# Editing a minibinder against heat shock protein HslJ

The target is heat shock protein HslJ from Aquisalimonas.

Target sequence: MRVRSTLVLAGVVLAGCATDPQPETVRPVSMDEPPEALVGDWRVVGAVDPQGQYLEPEAVPFSIEIASDGQVAGSAACNSWNAQVEHVDDDHLRFGAIGLTRAACQIQNADARAFEALFVTNLTRTMEWSRSSDTLVLHFQDGQEWELTAPD

Starting binder sequence: NRRRRANRFLHGNADVIRKMLKMGAKMRRALNTAKALYLSGEISEEEFEERLEELREEYIEFAKKQGVSEEDARAQIELMESVVLAGLENQ

Predicted starting complex, target first:
Amino acid sequence: MRVRSTLVLAGVVLAGCATDPQPETVRPVSMDEPPEALVGDWRVVGAVDPQGQYLEPEAVPFSIEIASDGQVAGSAACNSWNAQVEHVDDDHLRFGAIGLTRAACQIQNADARAFEALFVTNLTRTMEWSRSSDTLVLHFQDGQEWELTAPD
Amino acid sequence: NRRRRANRFLHGNADVIRKMLKMGAKMRRALNTAKALYLSGEISEEEFEERLEELREEYIEFAKKQGVSEEDARAQIELMESVVLAGLENQ
């Protein structure tokens, strides 16, 4: 009567060992390796919105965590998100499709509430980046700017 | 790209970078105000140009105090103007 449960295991084991994930489409534009200057766990500490208002959203976590292999993850208030670096060069950064959890966050800080909308809607835009020491600045064509810092 | 280069020359410690971002935000607001006054007819074209020059001088002087060269500071405010004022030139 319990024999039906063991058949599921056989399928999983075969799938885990069977294939090379590197077919003829091995170099998609959806993942570039970021330079070391971009690799890190970046937390947003300030922003300029499209209207030129300076926001201080630091009370709520917004983060961009870039791994050396081009995987990207982070916090968007109470939500988490992930992506891949789709394009990067010395001046530009673009993420691919965004995976994002969709809880309704209770954000008391007005600047962070305003920034949540900017953060989640602009992650797939082409950004210009610059870094000085532990500060990363991302620039958008509409004049938006995000100020991020490396923790610790 | 000119915007990228301008931001590179704002390198410095975190405090300097924050000051420059806040000043840029102030300039964007002032440029938008000047644009709105011009489009509404409250100021003349001559008054508008004078206000733009005053804003450029204010920005450049502030940026130089932060260690930004005059050349880079001028490029930064000119880029900012081009973004804010783009609609005026499409007429």
């Amino acid at each position: 009567m319990r024999v039906r449960s063991t058949l599921v295991l056989a399928g999983v084991v075969l799938a885990g060992c069977a294939t090379d994930p590197q077919p003829e489409t091995v170099r998609p534009v959806s993942m570039d390796e970021p330079p070391e200057a971009l690799v890190g766990d970046w937390r947003v500490v300030g922003a300029v919105d499209p209207q030129g208002q300076y926001l201080e959203p630091e009370a709520v976590p917004f983060s961009i965590e870039i791994a050396s292999d081009g995987q990207v993850a982070g916090s968007a208030a109470c939500n988490s998100w992930n992506a891949q670096v789709e394009h990067v060069d010395d001046d530009h950064l673009r993420f691919g499709a965004i995976g994002l959890t969709r809880a309704a966050c209770q954000i008391q800080n007005a600047d962070a509430r305003a920034f949540e909308a900017l953060f989640v809607t602009n992650l797939t835009r082409t950004m210009e980046w610059s870094r000085s020491s532990d500060t990363l600045v991302l620039h958008f064509q509409d004049g938006q700017e995000w100020e991020l810092t490396a923790p610790d | 790209n000119r915007r990228r280069r301008a931001n590179r020359f704002l390198h410095g410690n975190a405090d300097v970078i924050r000051k420059m971002l806040k000043m840029g935000a102030k300039m964007r607001r002032a440029l938008n105000t000047a644009k709105a006054l011009y489009l509404s007819g409250e100021i003349s074209e001559e008054e508008f140009e004078e206000r733009l020059e005053e804003l450029r001088e204010e920005y450049i002087e502030f940026a130089k105090k932060q260690g930004v060269s005059e050349e880079d500071a001028r490029a930064q405010i000119e880029l900012m103007e081009s973004v804010v004022l783009a609609g005026l030139e499409n007429q």

Every verdict on binding is a prediction from a modelled interface, so structures and outcomes alike are computed, not measured.

## Arg18→Glu

The starting design is the first incumbent, or best design so far. Its Arg18, in helix 2, forms a salt bridge with target Glu147. Does Arg18→Glu reduce binding to the target?

Prediction: Yes, it sharply reduces predicted binding, and the mutant cannot be placed reliably on the target. Reversing the charge probably turns attraction to Glu147 into repulsion.

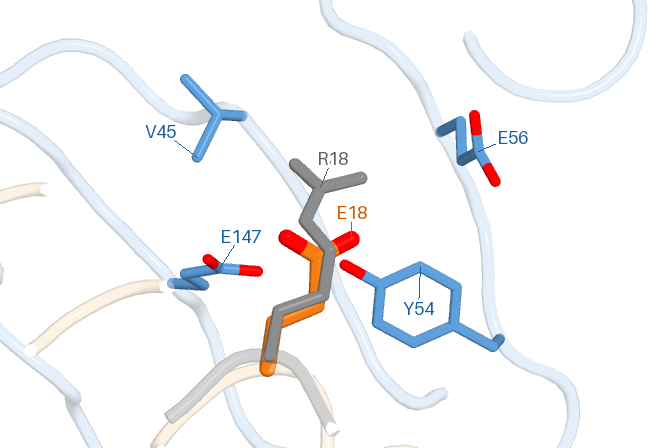
Arg18→Glu overlaid on the incumbent's pose, with the old side chain gray, the new one orange, and target Val45, Tyr54, Glu56 and Glu147 blue. These views use one predicted model apiece and draw its polar contacts as dashes; the text counts only contacts that most of the models share.

## Arg29→Gly

Binder Arg29, in helix 2, rests against target Gly52 and Gln53 and hydrogen-bonds to the Gly52 backbone. Would Arg29→Gly likely compromise the binder's hold?

Prediction: Yes, the modelled hold weakens. The binder shifts, and Gly29 only grazes target Gln51 and Gly52. Losing the side chain likely explains this, though glycine may also destabilize the helix.

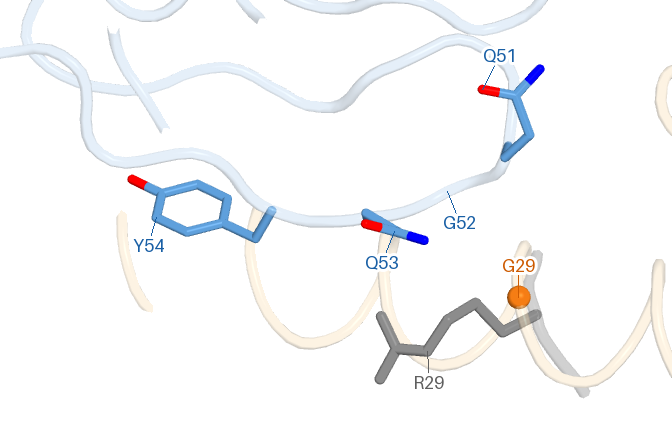
Arg29→Gly with target Gln51, Gly52, Gln53 and Tyr54.

## Lys22→Ala

Binder Lys22, in helix 2, lies against target Tyr54 and forms a salt bridge with Glu56. Could Lys22→Ala cost the binder some of its grip?

Prediction: Yes, the predicted grip loosens greatly, and no dependable binding position emerges. Alanine is uncharged and probably too short to cover the tyrosine ring.

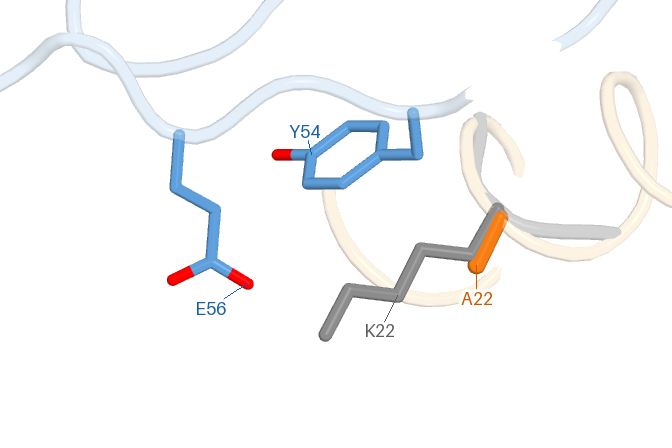
Lys22→Ala overlaid on the incumbent's pose, with target Tyr54 and Glu56.

## Arg18→His

Arg18→His removes the binder arginine that pairs with target Glu147. I'm worried it might wreck binding. Should I be?

Prediction: Yes, binding is predicted to worsen, though less than with glutamate. In a shifted pose, His18 hydrogen-bonds to target Tyr54 and Glu147 and leans on the tyrosine. These contacts from a mostly neutral ring apparently cannot replace a salt bridge.

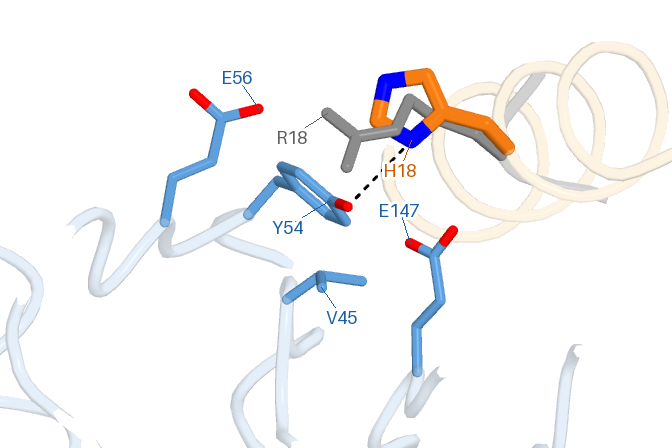
Arg18→His with target Val45, Tyr54, Glu56 and Glu147.

## Ile17→Gln

Binder Ile17, in helix 2, sits against Thr135 on a target strand. Does Ile17→Gln render the binder less effective?

Prediction: Yes, it is expected to bind far less effectively, and its placement becomes uncertain. A flexible polar amide probably fits poorly where a branched hydrocarbon meets the strand.

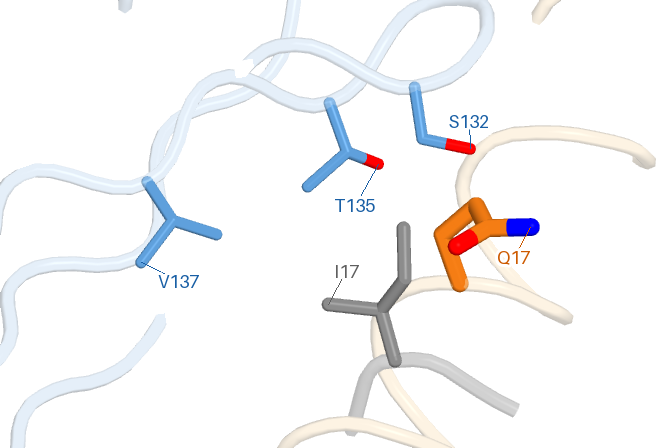
Ile17→Gln with target Ser132, Thr135 and Val137.

## Leu21→Glu

Binder Leu21, in helix 2, nestles against target Glu145 and Glu147. In what direction, if any, would Leu21→Glu move binding?

Prediction: Steeply downward in the model, with no trustworthy pose. Leucine likely covers the nonpolar stems of these glutamates, where a charged group would be costly to bury.

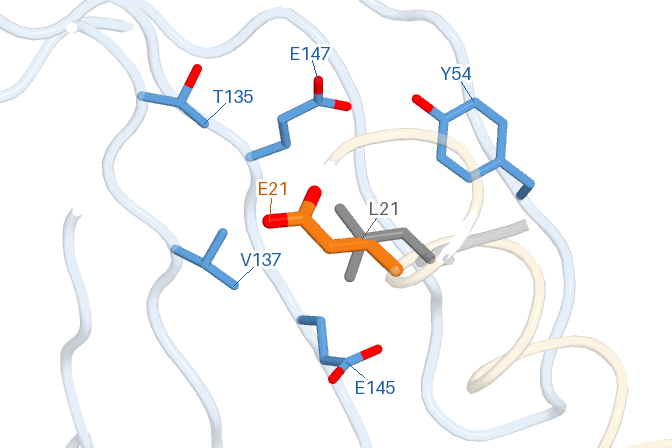
Leu21→Glu overlaid on the incumbent's pose, with target Tyr54, Thr135, Val137, Glu145 and Glu147.

## Asn1→Arg

Asn1, in the loop that begins the binder, makes no lasting contact with the target. Does Asn1→Arg reduce binding?

Prediction: No, predicted binding roughly holds, and the incumbent stays. The pose moves, but Arg1 finds no stable partner either, which may be why it matters so little.

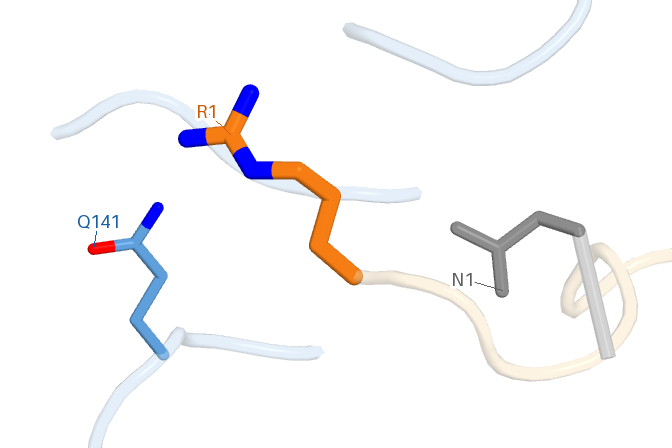
Asn1→Arg with target Gln141, the incumbent overlaid on the mutant's pose.

## Ile17→Ser

Would Ile17→Ser, which shrinks the binder side chain touching target Thr135, likely compromise the hold?

Prediction: Yes, the computed hold is far weaker, with no convincing bound arrangement. Serine fails as the longer glutamine does, suggesting that both lack the nonpolar surface needed here.

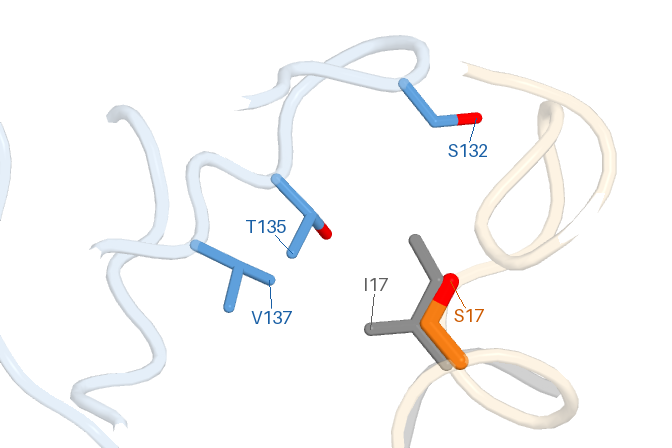
Ile17→Ser overlaid on the incumbent's pose, with target Ser132, Thr135 and Val137.

## Arg8→His

Binder Arg8, in helix 1, has no consistent target partner. Could Arg8→His cost the binder some grip?

Prediction: No, the modelled grip stays about as before, and the edit is not kept. The binder repositions and His8 brushes target Ser130, probably too lightly to matter.

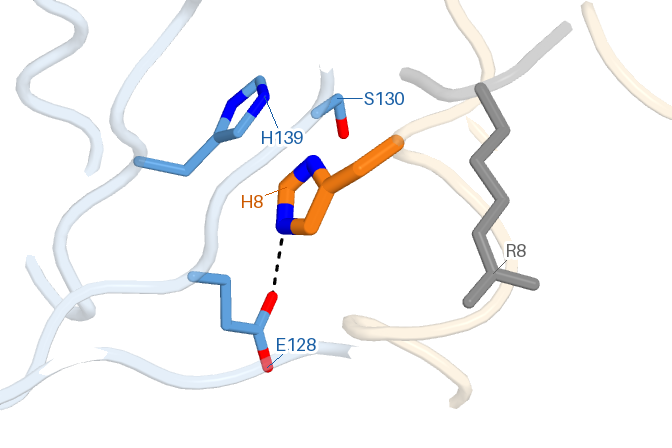
Arg8→His with target Glu128, Ser130 and His139, the incumbent overlaid on the mutant's pose.

## Arg18→Asn

Arg18→Asn puts a short amide in place of the binder's salt-bridge partner for target Glu147. Should I worry about binding?

Prediction: Yes, binding is predicted to worsen greatly, and the mutant has no well-defined pose. Together with glutamate and histidine, this suggests that the position needs positive charge, long reach or both.

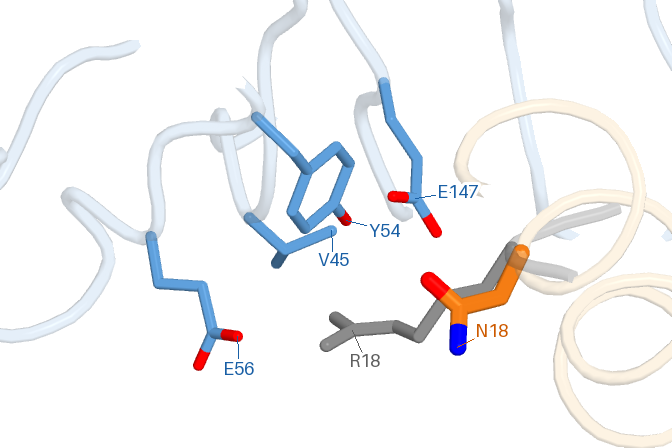
Arg18→Asn overlaid on the incumbent's pose, with target Val45, Tyr54, Glu56 and Glu147.

## Ile17→His

Does Ile17→His, which swaps the binder side chain resting on target Thr135 for a ring, make the binder less effective?

Prediction: Yes, much less effective in the model, which cannot settle on a placement. Polar replacements of different sizes all fare badly, so isoleucine's hydrophobic, branched shape probably counts for more than bulk.

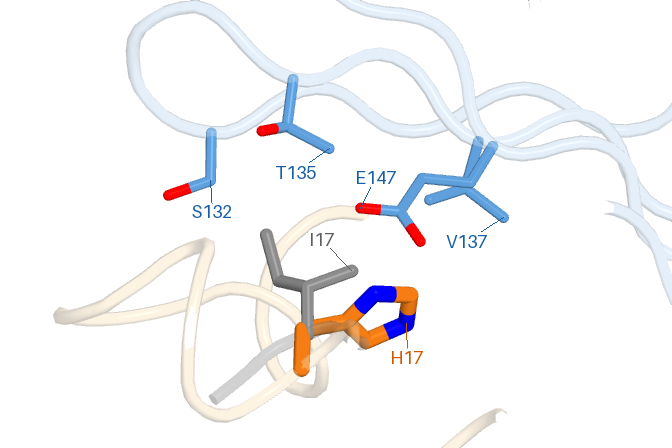
Ile17→His with target Ser132, Thr135, Val137 and Glu147.

## Ala14→Ser

Binder Ala14, in helix 2, just skims target Thr135 and Glu147. Which way, if any, would Ala14→Ser move binding?

Prediction: Downward, as computed. Ser14 keeps the same faint contacts, but the pose changes and binder Gly12 loses its backbone hydrogen bond to target Ser132. The added hydroxyl may nudge the neighboring binder loop out of position.

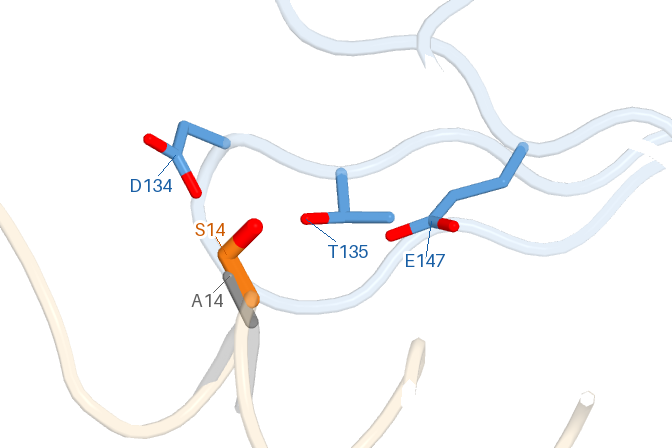
Ala14→Ser with target Asp134, Thr135 and Glu147.

## Gly24→Arg

Binder Gly24, in helix 2, makes no persistent contact with the target. Does Gly24→Arg reduce binding?

Prediction: No, it greatly increases predicted binding, and this mutant becomes the incumbent. Arg24 lies along target Glu145 and forms a salt bridge with it. As the pose adjusts, binder Arg3 meets target Glu128, binder Asn7 hydrogen-bonds to that same residue, and binder Val83 touches target Asp142. Binder Lys22 loses its salt bridge to target Glu56.

The new charge pair probably drives the gain, though the other new contacts may help, as may replacing a flexible glycine within a helix.

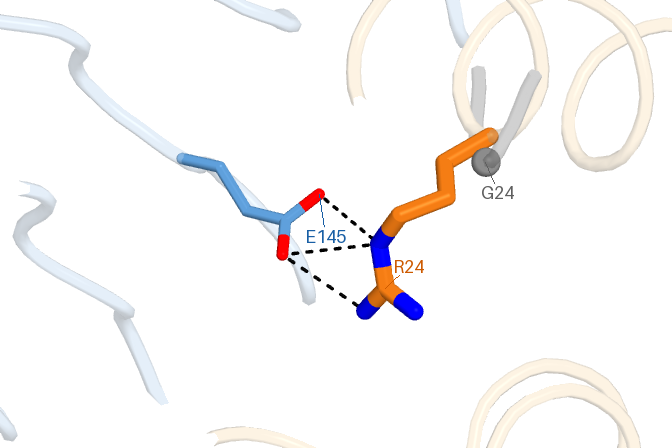
Gly24→Arg with target Glu145.

## Arg28→Tyr

In the incumbent, which now carries Arg24, Arg28 of helix 2 hydrogen-bonds to the backbones of target loop residues Pro50 and Asp142 and rests on Gly52 and Gly143. Would Arg28→Tyr likely compromise the hold?

Prediction: Unlikely; the predicted hold stays about the same, and the incumbent stands. Tyr28 keeps only the Gly143 contact. Binder Arg5 takes over from Arg4 in a salt bridge with target Asp91, while binder Arg3 leaves target Glu128. The hydrogen bonds of Arg28 thus appear dispensable.

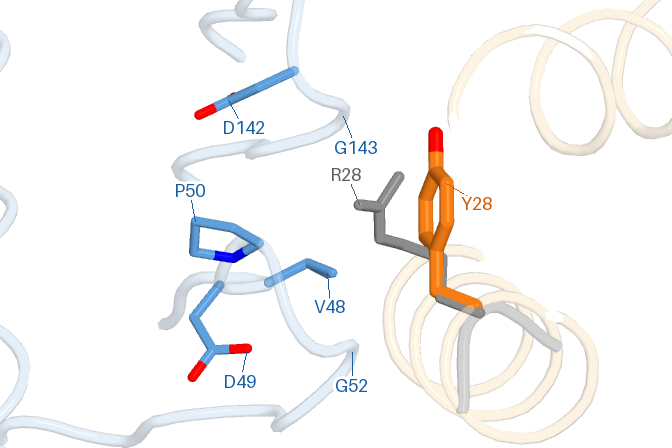
Arg28→Tyr with target Val48, Asp49, Pro50, Gly52, Asp142 and Gly143.

## Leu21→Lys

Binder Leu21 lies against the acidic target residues Glu145 and Glu147. Could Leu21→Lys cost the binder some grip?

Prediction: Yes, the expected grip loosens drastically, leaving no credible pose. Lysine looks complementary to the glutamates, yet both charge signs fail here, which points to a need for nonpolar packing.

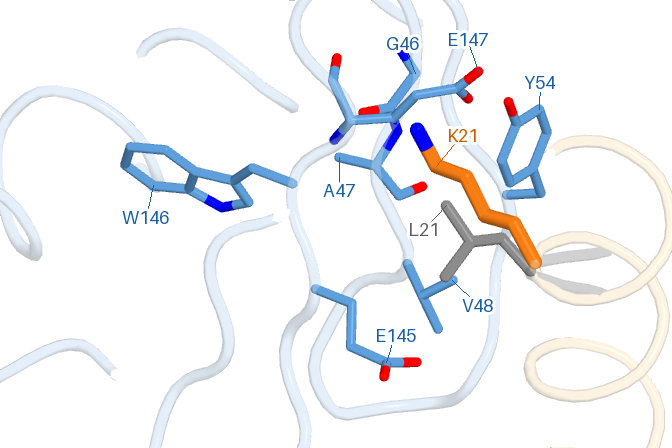
Leu21→Lys overlaid on the incumbent's pose, with target residues including Val48, Tyr54, Glu145 and Glu147.

## Arg28→Ile

Arg28→Ile removes the binder side chain that hydrogen-bonds to target Pro50 and Asp142 and touches Gly52 and Gly143. I'm worried it might wreck binding. Should I be?

Prediction: No, binding is predicted to improve, and this mutant becomes the incumbent. Ile28 fits against target Gln51 and Gly52, and binder Ala25 gains contact with Gly52, although binder Arg3 leaves target Glu128. Since arginine and tyrosine perform alike, a more compact nonpolar side chain may let the helix sit more snugly.

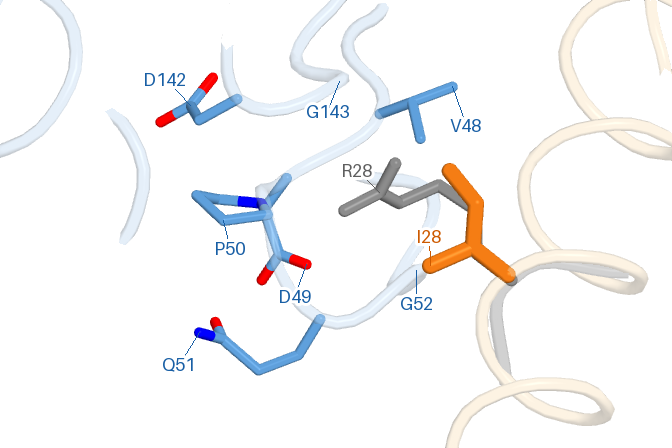
Arg28→Ile with target residues including Pro50, Gln51, Gly52, Asp142 and Gly143.

## Gly24→Arg + Arg28→Ile

The best design overall carries these two edits and is predicted to bind far better than the start. Its interface is modelled with confidence and again includes the salt bridge from binder Lys22 to target Glu56.

Final binder sequence: NRRRRANRFLHGNADVIRKMLKMRAKMIRALNTAKALYLSGEISEEEFEERLEELREEYIEFAKKQGVSEEDARAQIELMESVVLAGLENQ

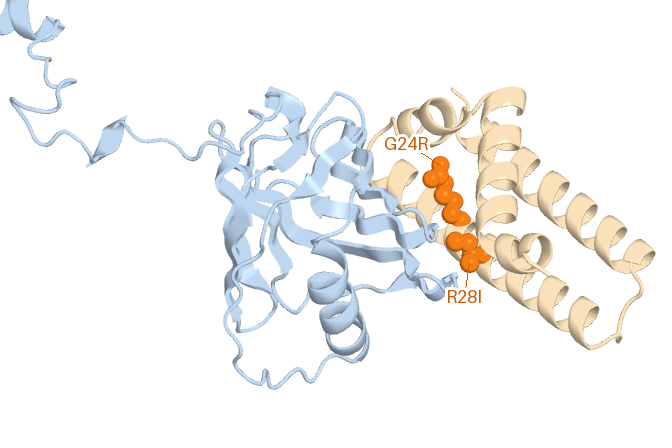
The final complex, with the target pale blue, the binder pale orange and the side chains from Gly24→Arg + Arg28→Ile as orange spheres.

## What does HslJ want from a binder?

The predictions favor a helix laid against the target's strands, with long, positive side chains reaching its glutamates: binder Arg18 to Glu147, Lys22 to Glu56, and Arg24 to Glu145. Among these charges, they favor nonpolar side chains: binder Ile17 on target Thr135, Leu21 on target Val48, Glu145 and Glu147, and a compact Ile28 on target Gln51 and Gly52. Hydrogen bonds flank this core, from the binder's Gly12 backbone to target Ser132 and from binder Arg29 to the target's Gly52 backbone.

On the binder, the predictions argue against polar residues at 17, either charge at 21, shorter neutral side chains at 18, 22 or 29, an acid at 18, and even a serine at 14. The edits tried at 1 and 8 make little difference. Added positive charge seems to help where it can reach an acidic partner without displacing nonpolar packing.